Redesigning a nanobody against a RelE/ParE toxin

A tryptophan, the bulkiest side chain in the site, marks a largely helical patch on our target, a type II toxin-antitoxin system RelE/ParE family toxin from Bacillota.

Target sequence: MPGKNRLYTVKITETAWTLISHTVFLANVSVPAANKLIDSFVEATDSLASLPERSPWLEHDAIPFQKYRKLLFGKYYLALYQIQENSVYVVAVIDCRQDHTLLP

Starting nanobody: EVQLVESGGGLVQPGGSLRLSCAASGFTIRDSSMAWFRQAPGKEREGVSGIRTRVGFTYYADSVKGRFTISSDNAKNTVYLQMNSLRPEDTAVYYCARFLSSSGDDEPTEDSYYWGKGTLVTVSS

Co-folded model of the target and the binder:
């Protein structure tokens, strides 16, 4: 029962909120495009309340082995998160199309 | 049954202010992305502002940034648009809209929203 069917509390860090906000703002997207992107982010991160171990690890030469898991949303964005006890911490948002050499 | 009822439109002088309300029923705005659009005579409907109400995330068209503020009151199931420093070019029918979704990777279209009936704002001397 524990682990496979339990619900986690999903917590979006201020850093992750800043990153998604910055992405939406600088992309100079229309209101409809912003609606879709934010909705997809919220839906994707809400889904982490169940079975958060399902997602693969982020692999990057500068990142310690198995530090962040990744979840794709909005076609080419990744929500990066960590699982600690009964919580899932969404800590960053990155764009798959860009070189991501600086992560928290 | 889903309904969006806009109110608060009217005639105002340039530089004036109005507050629009969108009372929602048939769904909880707390779990929705909501938006305001406007359509001036002879023009296509354009997005003005949006809000993801559960988290309070807001965004604005460049033409209204700094002058308009979107907000929500989840207890009243209502979205607001505070419009300050109004200009004649803000004259339009203002529509409240609920974002439903868009298929796959497609850009949202008018079918991606449920639309209210609109409220007229006229900015004139």
């Amino acid at each position: 029962m524990p682990g496979k069917n339990r619900l986690y509390t999903v917590k979006i860090t201020e850093t992750a909120w800043t990153l998604i906000s910055h992405t939406v703002f600088l992309a100079n997207v229309s209101v409809p495009a912003a609606n879709k992107l934010i909705d997809s982010f919220v839906e994707a991160t809400d889904s982490l309340a169940s079975l958060p171990e399902r997602s693969p690890w982020l692999e990057h030469d500068a990142i310690p082995f198995q530090k962040y898991r990744k979840l794709l949303f909005g076609k080419y964005y990744l929500a990066l998160y960590q699982i600690q006890e009964n919580s899932v911490y969404v800590v960053a948002v990155i764009d798959c199309r860009q070189d991501h050499t600086l992560l928290p | 049954e889903v309904q969006l009822v806009e109110s608060g439109g009217g005639l105002v002088q340039p530089g004036g202010s109005l507050r629009l309300s969108c009372a929602a029923s048939g769904f909880t705005i707390r779990d929705s992305s909501m938006a305001w659009f406007r359509q001036a005579p002879g023009k296509e409907r354009e997005g003005v502002s949006g809000i993801r109400t559960r988290v309070g995330f807001t965004y604005y068209a460049d033409s209204v940034k700094g002058r308009f503020t979107i907000s929500s009151d989840n207890a009243k199931n209502t979205v607001y648009l505070q419009m300050n420093s109004l200009r004649p070019e803000d004259t339009a029918v203002y529509y409240c809209a609920r974002f439903l979704s868009s298929s796959g990777d497609d850009e949202p279209t008018e079918d991606s929203y449920y639309w209210g009936k609109g409220t007229l704002v006229t900015v004139s001397s």

Every structure and effect here comes from computer prediction, not measurement. Numbering runs sequentially along each chain, with no antibody scheme.

Initially, the binder's CDR2 loop covers a hydrophobic stretch including target Trp17, Ile38 and Val42, while CDR3 gathers around target Lys36. Each variant is built on the reference, meaning the best design so far. Residues belong to the binder unless labelled as the target's.

1. Problem: Does Ser103Gln make the binder stick better? Solution: No, predicted binding stays roughly where it was, and the reference stands. Either side chain at this CDR3 position only grazes target Lys36. Neighbouring Ser102 loses its hydrogen bond to that lysine, apparently at little cost.

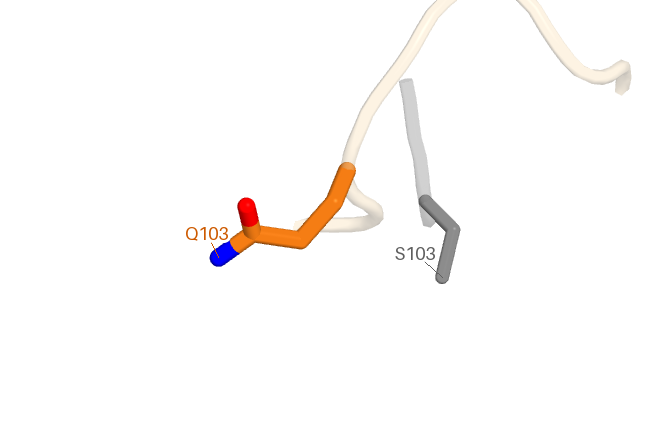
Ser103Gln is shown with the old side chain gray and the new orange; target residues, otherwise blue, are too distant to appear. The close-ups each come from a single predicted structure, whose polar contacts are dashed; some don't hold up in repeat predictions, and the text doesn't count them.

2. Problem: Is Val55Asn with Asp105Glu expected to enhance or reduce affinity? Solution: It is expected to reduce it greatly. In the reference, Val55 in CDR2 rests on target Trp17, and Asp105 in CDR3 on target Lys75. The variant cannot be placed reliably. A polar amide may suit the tryptophan poorly, but neither mutation is tested alone here.

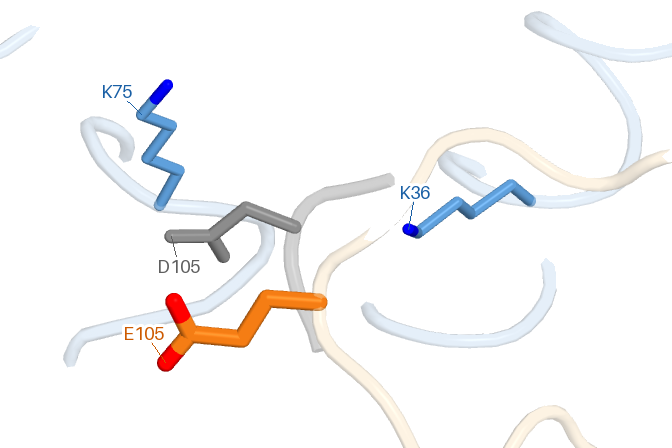
Asp105Glu is overlaid on the reference pose beside target Lys36 and Lys75.

3. Problem: Is binding better after Phe99Asn and Asp106Thr, or not? Solution: Not; it is predicted to be far worse. In the reference's CDR3, Phe99 lies against target Asn35, Lys36 and Asp39, and the Asp106 backbone hydrogen-bonds to that lysine. The variant's pose is uncertain, so lost nonpolar packing at 99 is only a plausible cause.

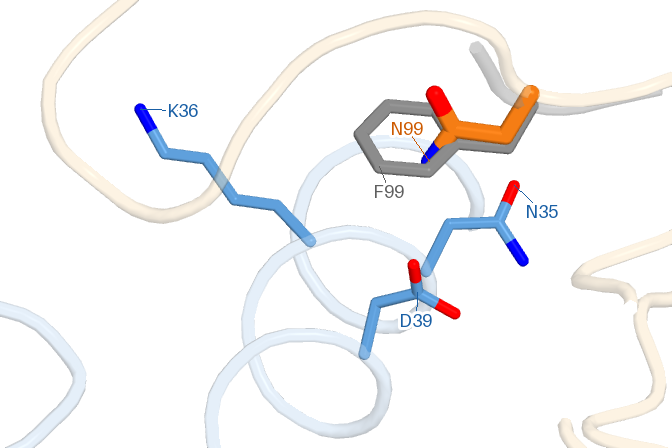
Phe99Asn is overlaid on the reference pose beside target Asn35, Lys36 and Asp39.

4. Problem: Would Phe99Ile with Ser103Asn hurt the binder's grip? Solution: Yes, it would sharply weaken predicted binding. No dependable pose emerges. Since Ser103 hardly reaches target Lys36, suspicion falls on isoleucine, which branches close to the backbone and may fit Phe99's space badly.

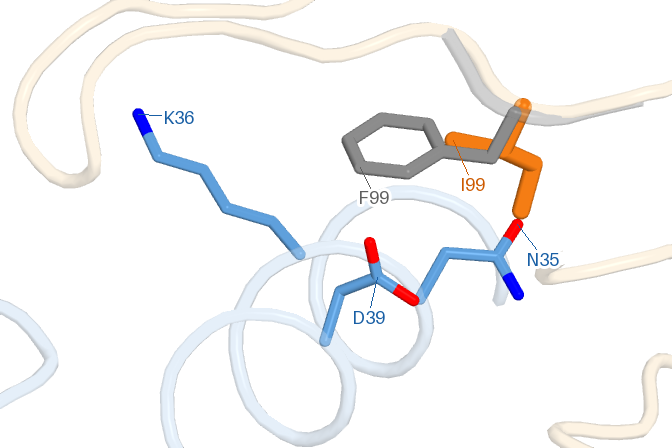
Phe99Ile is set into the reference pose near target Asn35, Lys36 and Asp39.

5. Problem: How should Tyr59Lys with Asp105Ser rank? Solution: Far below the reference in predicted binding. Tyr59 in CDR2 normally contacts target Val31 and Ala34, nonpolar partners that offer a charged lysine little. Serine might also forfeit the contact with target Lys75, but without a trustworthy pose both explanations remain guesses.

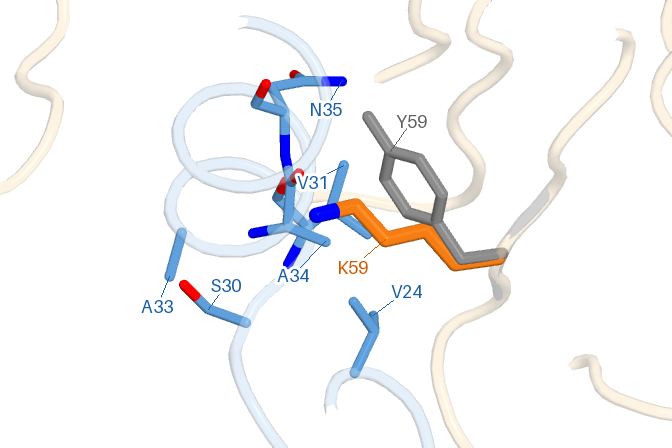
Tyr59Lys is overlaid on the reference pose near target Val24, Val31, Ala34 and Asn35.

6. Problem: What's the verdict on Phe57Tyr with Asp105Ile? Solution: Unfavourable, with much weaker predicted binding. Phe57 in CDR2 nestles among target Ser21, Val24 and Ile38, where an added hydroxyl could be costly to bury. Isoleucine also removes a negative charge near target Lys75. The model settles on no convincing arrangement, and either mutation could be responsible.

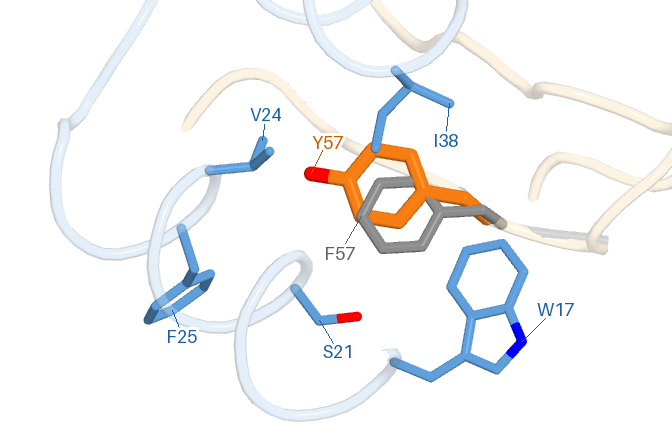
Phe57Tyr is set into the reference pose near target Trp17, Ser21, Val24 and Ile38.

7. Problem: Does Ser33Pro make the binder stick better? Solution: No, it makes predicted binding far worse. Ser33 in CDR1 hydrogen-bonds to target Asp39. Proline lacks the hydroxyl and constrains the backbone, either of which could explain why the variant has no reliable pose.

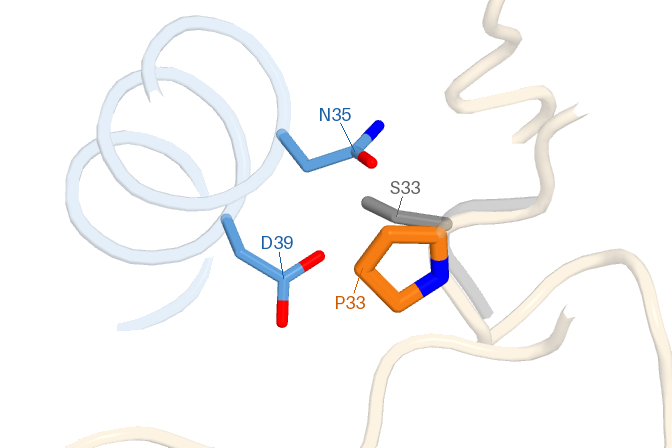
Ser33Pro is overlaid on the reference pose beside target Asn35 and Asp39.

8. Problem: Should Phe99Ile with Gly104Pro enhance or reduce affinity? Solution: A large reduction is expected. Gly104 in CDR3 hydrogen-bonds through its backbone to target Lys36, a geometry proline may disturb, though the new contacts cannot be determined. Isoleucine at 99 has now fared badly with different partners, which is suggestive without isolating it.

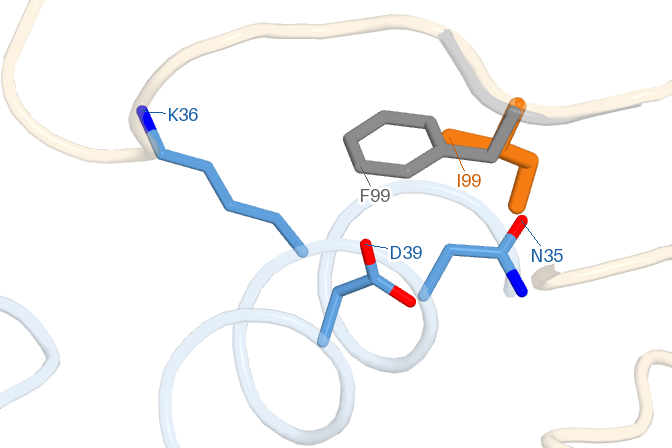
Phe99Ile appears on the reference pose with target Asn35, Lys36 and Asp39.

9. Problem: Is binding better after Arg52Trp and Tyr59Phe? Solution: No, it is computed to be much worse. Arg52 in CDR2 leans on target Ile38 and Val42 and forms a salt bridge with target Asp39. Tryptophan may be too bulky there, but Tyr59 also loses its hydroxyl, and the pose is too uncertain to assign blame.

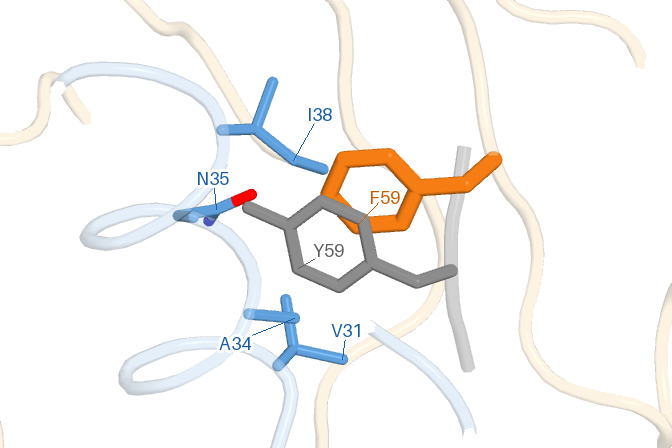
Tyr59Phe is shown with target Val31, Ala34, Asn35 and Ile38.

10. Problem: Would Arg54Phe with Tyr113Ile hurt the grip? Solution: Yes, modelled binding weakens severely, so the starting design remains the reference. Arg54 in CDR2 forms a salt bridge with target Asp46, while Tyr113 in CDR3 touches target Pro32 and hydrogen-bonds to target Asn35. The replacement side chains cannot make those polar interactions, which may be why no credible pose appears.

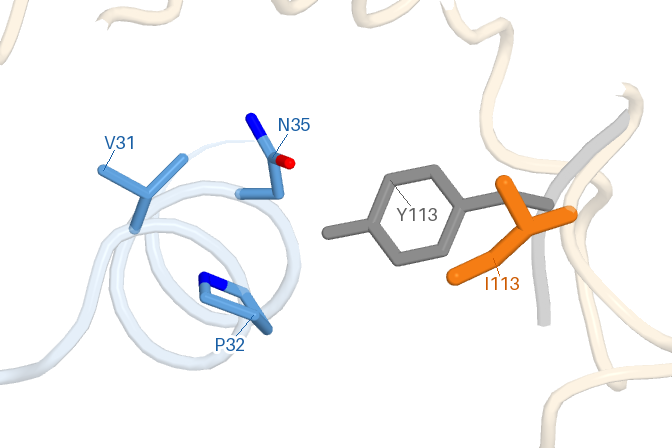
Tyr113Ile is overlaid on the reference pose near target Val31, Pro32 and Asn35.

11. Problem: How should Phe99Leu with Ser103Pro rank? Solution: Above the reference in predicted binding, and both mutations carry forward. Leu99 retains the contacts with target Asn35, Lys36 and Asp39, so an aromatic ring seems unnecessary. Pro103 still only skims target Lys36 but may stiffen the loop, and Glu107 now meets target Ala33. The credit cannot be divided.

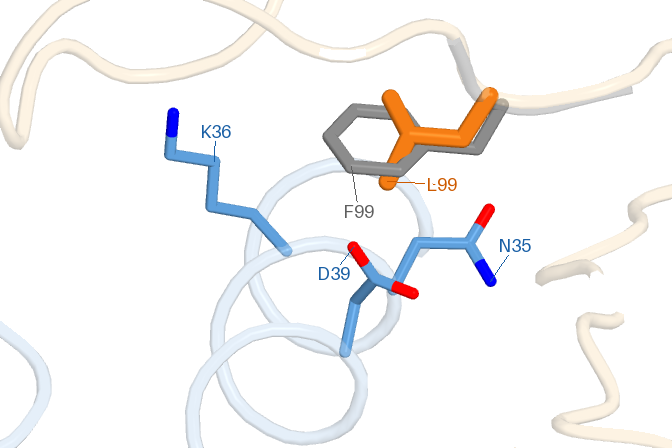
Phe99Leu is shown with target Asn35, Lys36 and Asp39.

12. Problem: What's the verdict on Gly50Ile with Tyr59Phe? Solution: Unfavourable, with weaker predicted binding. In CDR2, Ile50 presses on target Ala34 and Asn35, where glycine made almost no contact. Phe59 picks up target Phe25 but loses the hydrogen bond that Tyr59, in this reference, makes to the target Val29 backbone. That loss, or crowding at 50, may outweigh the added packing.

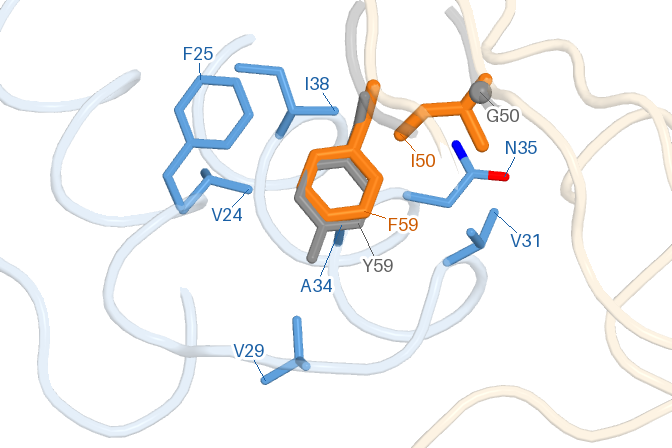
Gly50Ile and Tyr59Phe are shown near target Phe25, Val29, Ala34 and Asn35.

13. Problem: Does Arg52His make the binder stick better? Solution: Yes, it improves predicted binding and joins the reference. Histidine keeps the packing against target Ile38 and Val42 while giving up the salt bridge to target Asp39. A compact ring may fit more comfortably, though the contacts alone do not explain the gain.

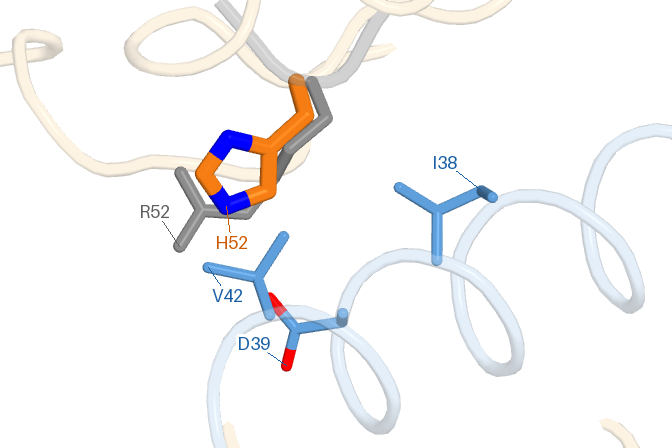
Arg52His is shown with target Ile38, Asp39 and Val42.

14. Problem: Is Ala35Val with Tyr59Leu expected to enhance or reduce affinity? Solution: To enhance it, and both mutations are kept. Val35 in CDR1 packs against target Asn35, which alanine scarcely reached. Leu59 holds target Ala34 and Asn35, but drops tyrosine's contacts with target Val24 and Val31 and its hydrogen bonds, by now directed at target Asn35. The Ile51 and Asp106 backbones gain hydrogen bonds to target Asn35 and Lys36 respectively, while Phe57, Leu99 and Ser102 lose some contact. Together, the mutations seem to reseat the binder around the target's asparagine.

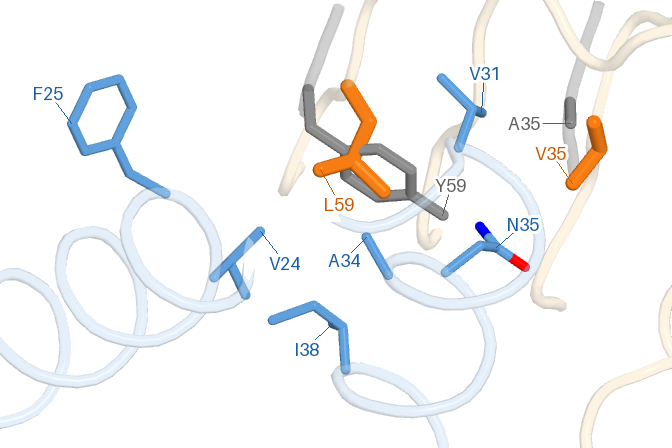
Ala35Val and Tyr59Leu are shown near target Val24, Val31, Ala34 and Asn35.

15. Problem: Is binding better after Glu107Tyr, or not? Solution: Not better; it is predicted to be about unchanged, and the reference stands. This CDR3 tyrosine makes fuller contact with target Ala33, and Ser102 gains a hydrogen bond to target Lys36. Asp105 loses its bond to the target Lys75 backbone, so the changes may cancel.

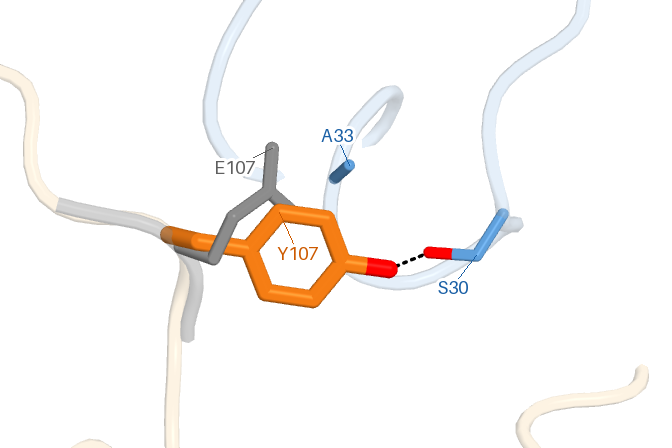
Glu107Tyr is shown with target Ser30 and Ala33.

16. Problem: Would Gly50Tyr hurt the grip? Solution: Yes, it would greatly weaken predicted binding. Tyrosine reaches target Asn35 and Ile38, and other contacts form nearby. However, target Asn35 loses its packing with Val35 and its hydrogen bond to the Met34 backbone, and Ser33 stops packing against target Asp39. The ring probably intrudes on space that glycine leaves for a close fit.

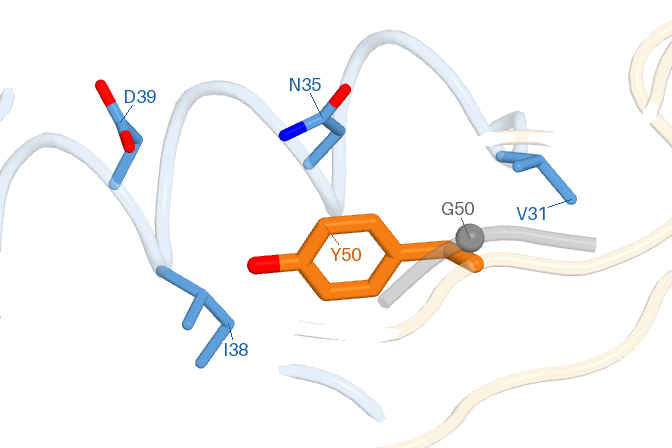
Gly50Tyr is shown with target Val31, Asn35, Ile38 and Asp39.

17. Problem: How should Leu59Tyr with Ser102Gly rank? Solution: Below the reference in modelled binding. The restored tyrosine contacts target Val31 in place of target Asn35, and the backbone hydrogen bonds from Ile51 and Asp106 disappear. This suggests leucine fits better, although glycine at 102, despite barely meeting target Lys36, could loosen CDR3.

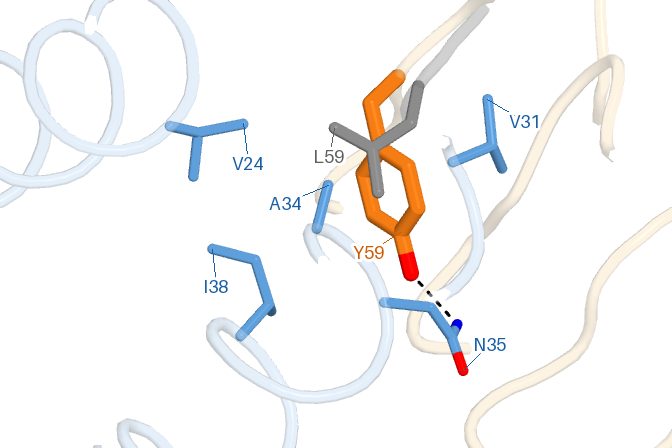
Leu59Tyr is shown near target Val31, Ala34 and Asn35.

18. Problem: What's the verdict on Tyr113Arg? Solution: Strongly unfavourable for predicted binding. Tyr113 only brushes target Pro32 in this reference, and arginine finds no stable partner. Yet the Met34 and Ile51 backbones both lose their hydrogen bonds to target Asn35, suggesting that the tyrosine supports the interface indirectly.

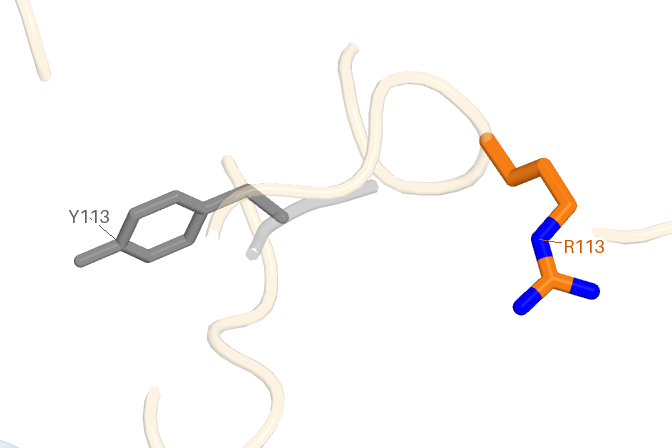
Tyr113Arg is shown with the reference binder laid onto the new pose and no target residue close enough to draw.

19. Problem: Does Asp105Glu alone make the binder stick better? Solution: No, predicted binding holds about steady, and aspartate stays. Glutamate gives up packing on target Gly74 and Lys75 and a hydrogen bond to the latter's backbone, merely grazing target Lys36. Those contacts therefore look dispensable. This points toward Val55Asn as the trouble in variant 2, although the reference has since changed.

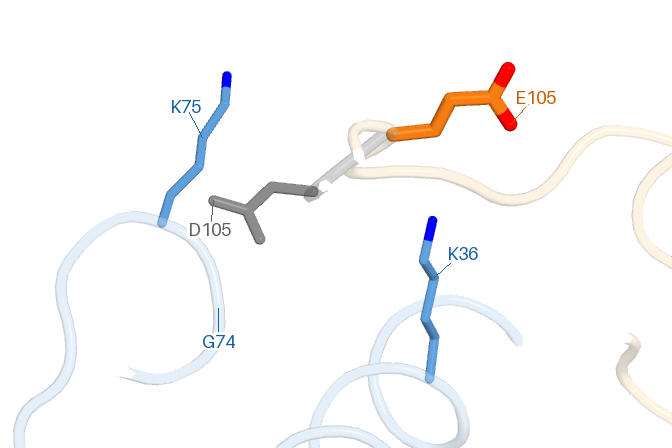
Asp105Glu is shown with target Lys36, Gly74 and Lys75.

The best design combines Ala35Val, Arg52His, Tyr59Leu, Phe99Leu and Ser103Pro. It is predicted to bind far better than the start, with a confidently modelled interface.

Final sequence: EVQLVESGGGLVQPGGSLRLSCAASGFTIRDSSMVWFRQAPGKEREGVSGIHTRVGFTLYADSVKGRFTISSDNAKNTVYLQMNSLRPEDTAVYYCARLLSSPGDDEPTEDSYYWGKGTLVTVSS

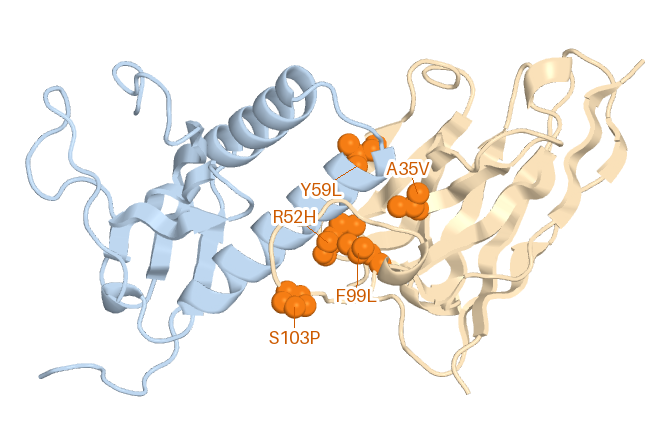
The final complex shows the target in pale blue and the binder in pale orange, with mutated side chains as orange spheres.

The predictions favour a binder that fits closely around target Asn35 and Lys36, using backbone hydrogen bonds from Met34, Ile51 and Asp106. Moderate-sized nonpolar side chains suit this centre: valine at 35 together with leucine at 59, and leucine at 99 together with proline at 103. Histidine is preferred to arginine at 52, beside target Val42. The best design also retains hydrophobic Val55 and Phe57 on target Trp17, Ser33 bonded to target Asp39, and Arg54 paired with target Asp46, though of these only Ser33 is tested alone.

The predictions argue for keeping glycine at 50 and tyrosine at 113, and for avoiding bulk at 50, proline at 33 and arginine at 113. With less certainty, they disfavour asparagine at 55 and isoleucine or asparagine at 99. Positions 103, 105 and 107 tolerate some change. Throughout, extra contacts seem to matter less than preserving the close fit at the centre.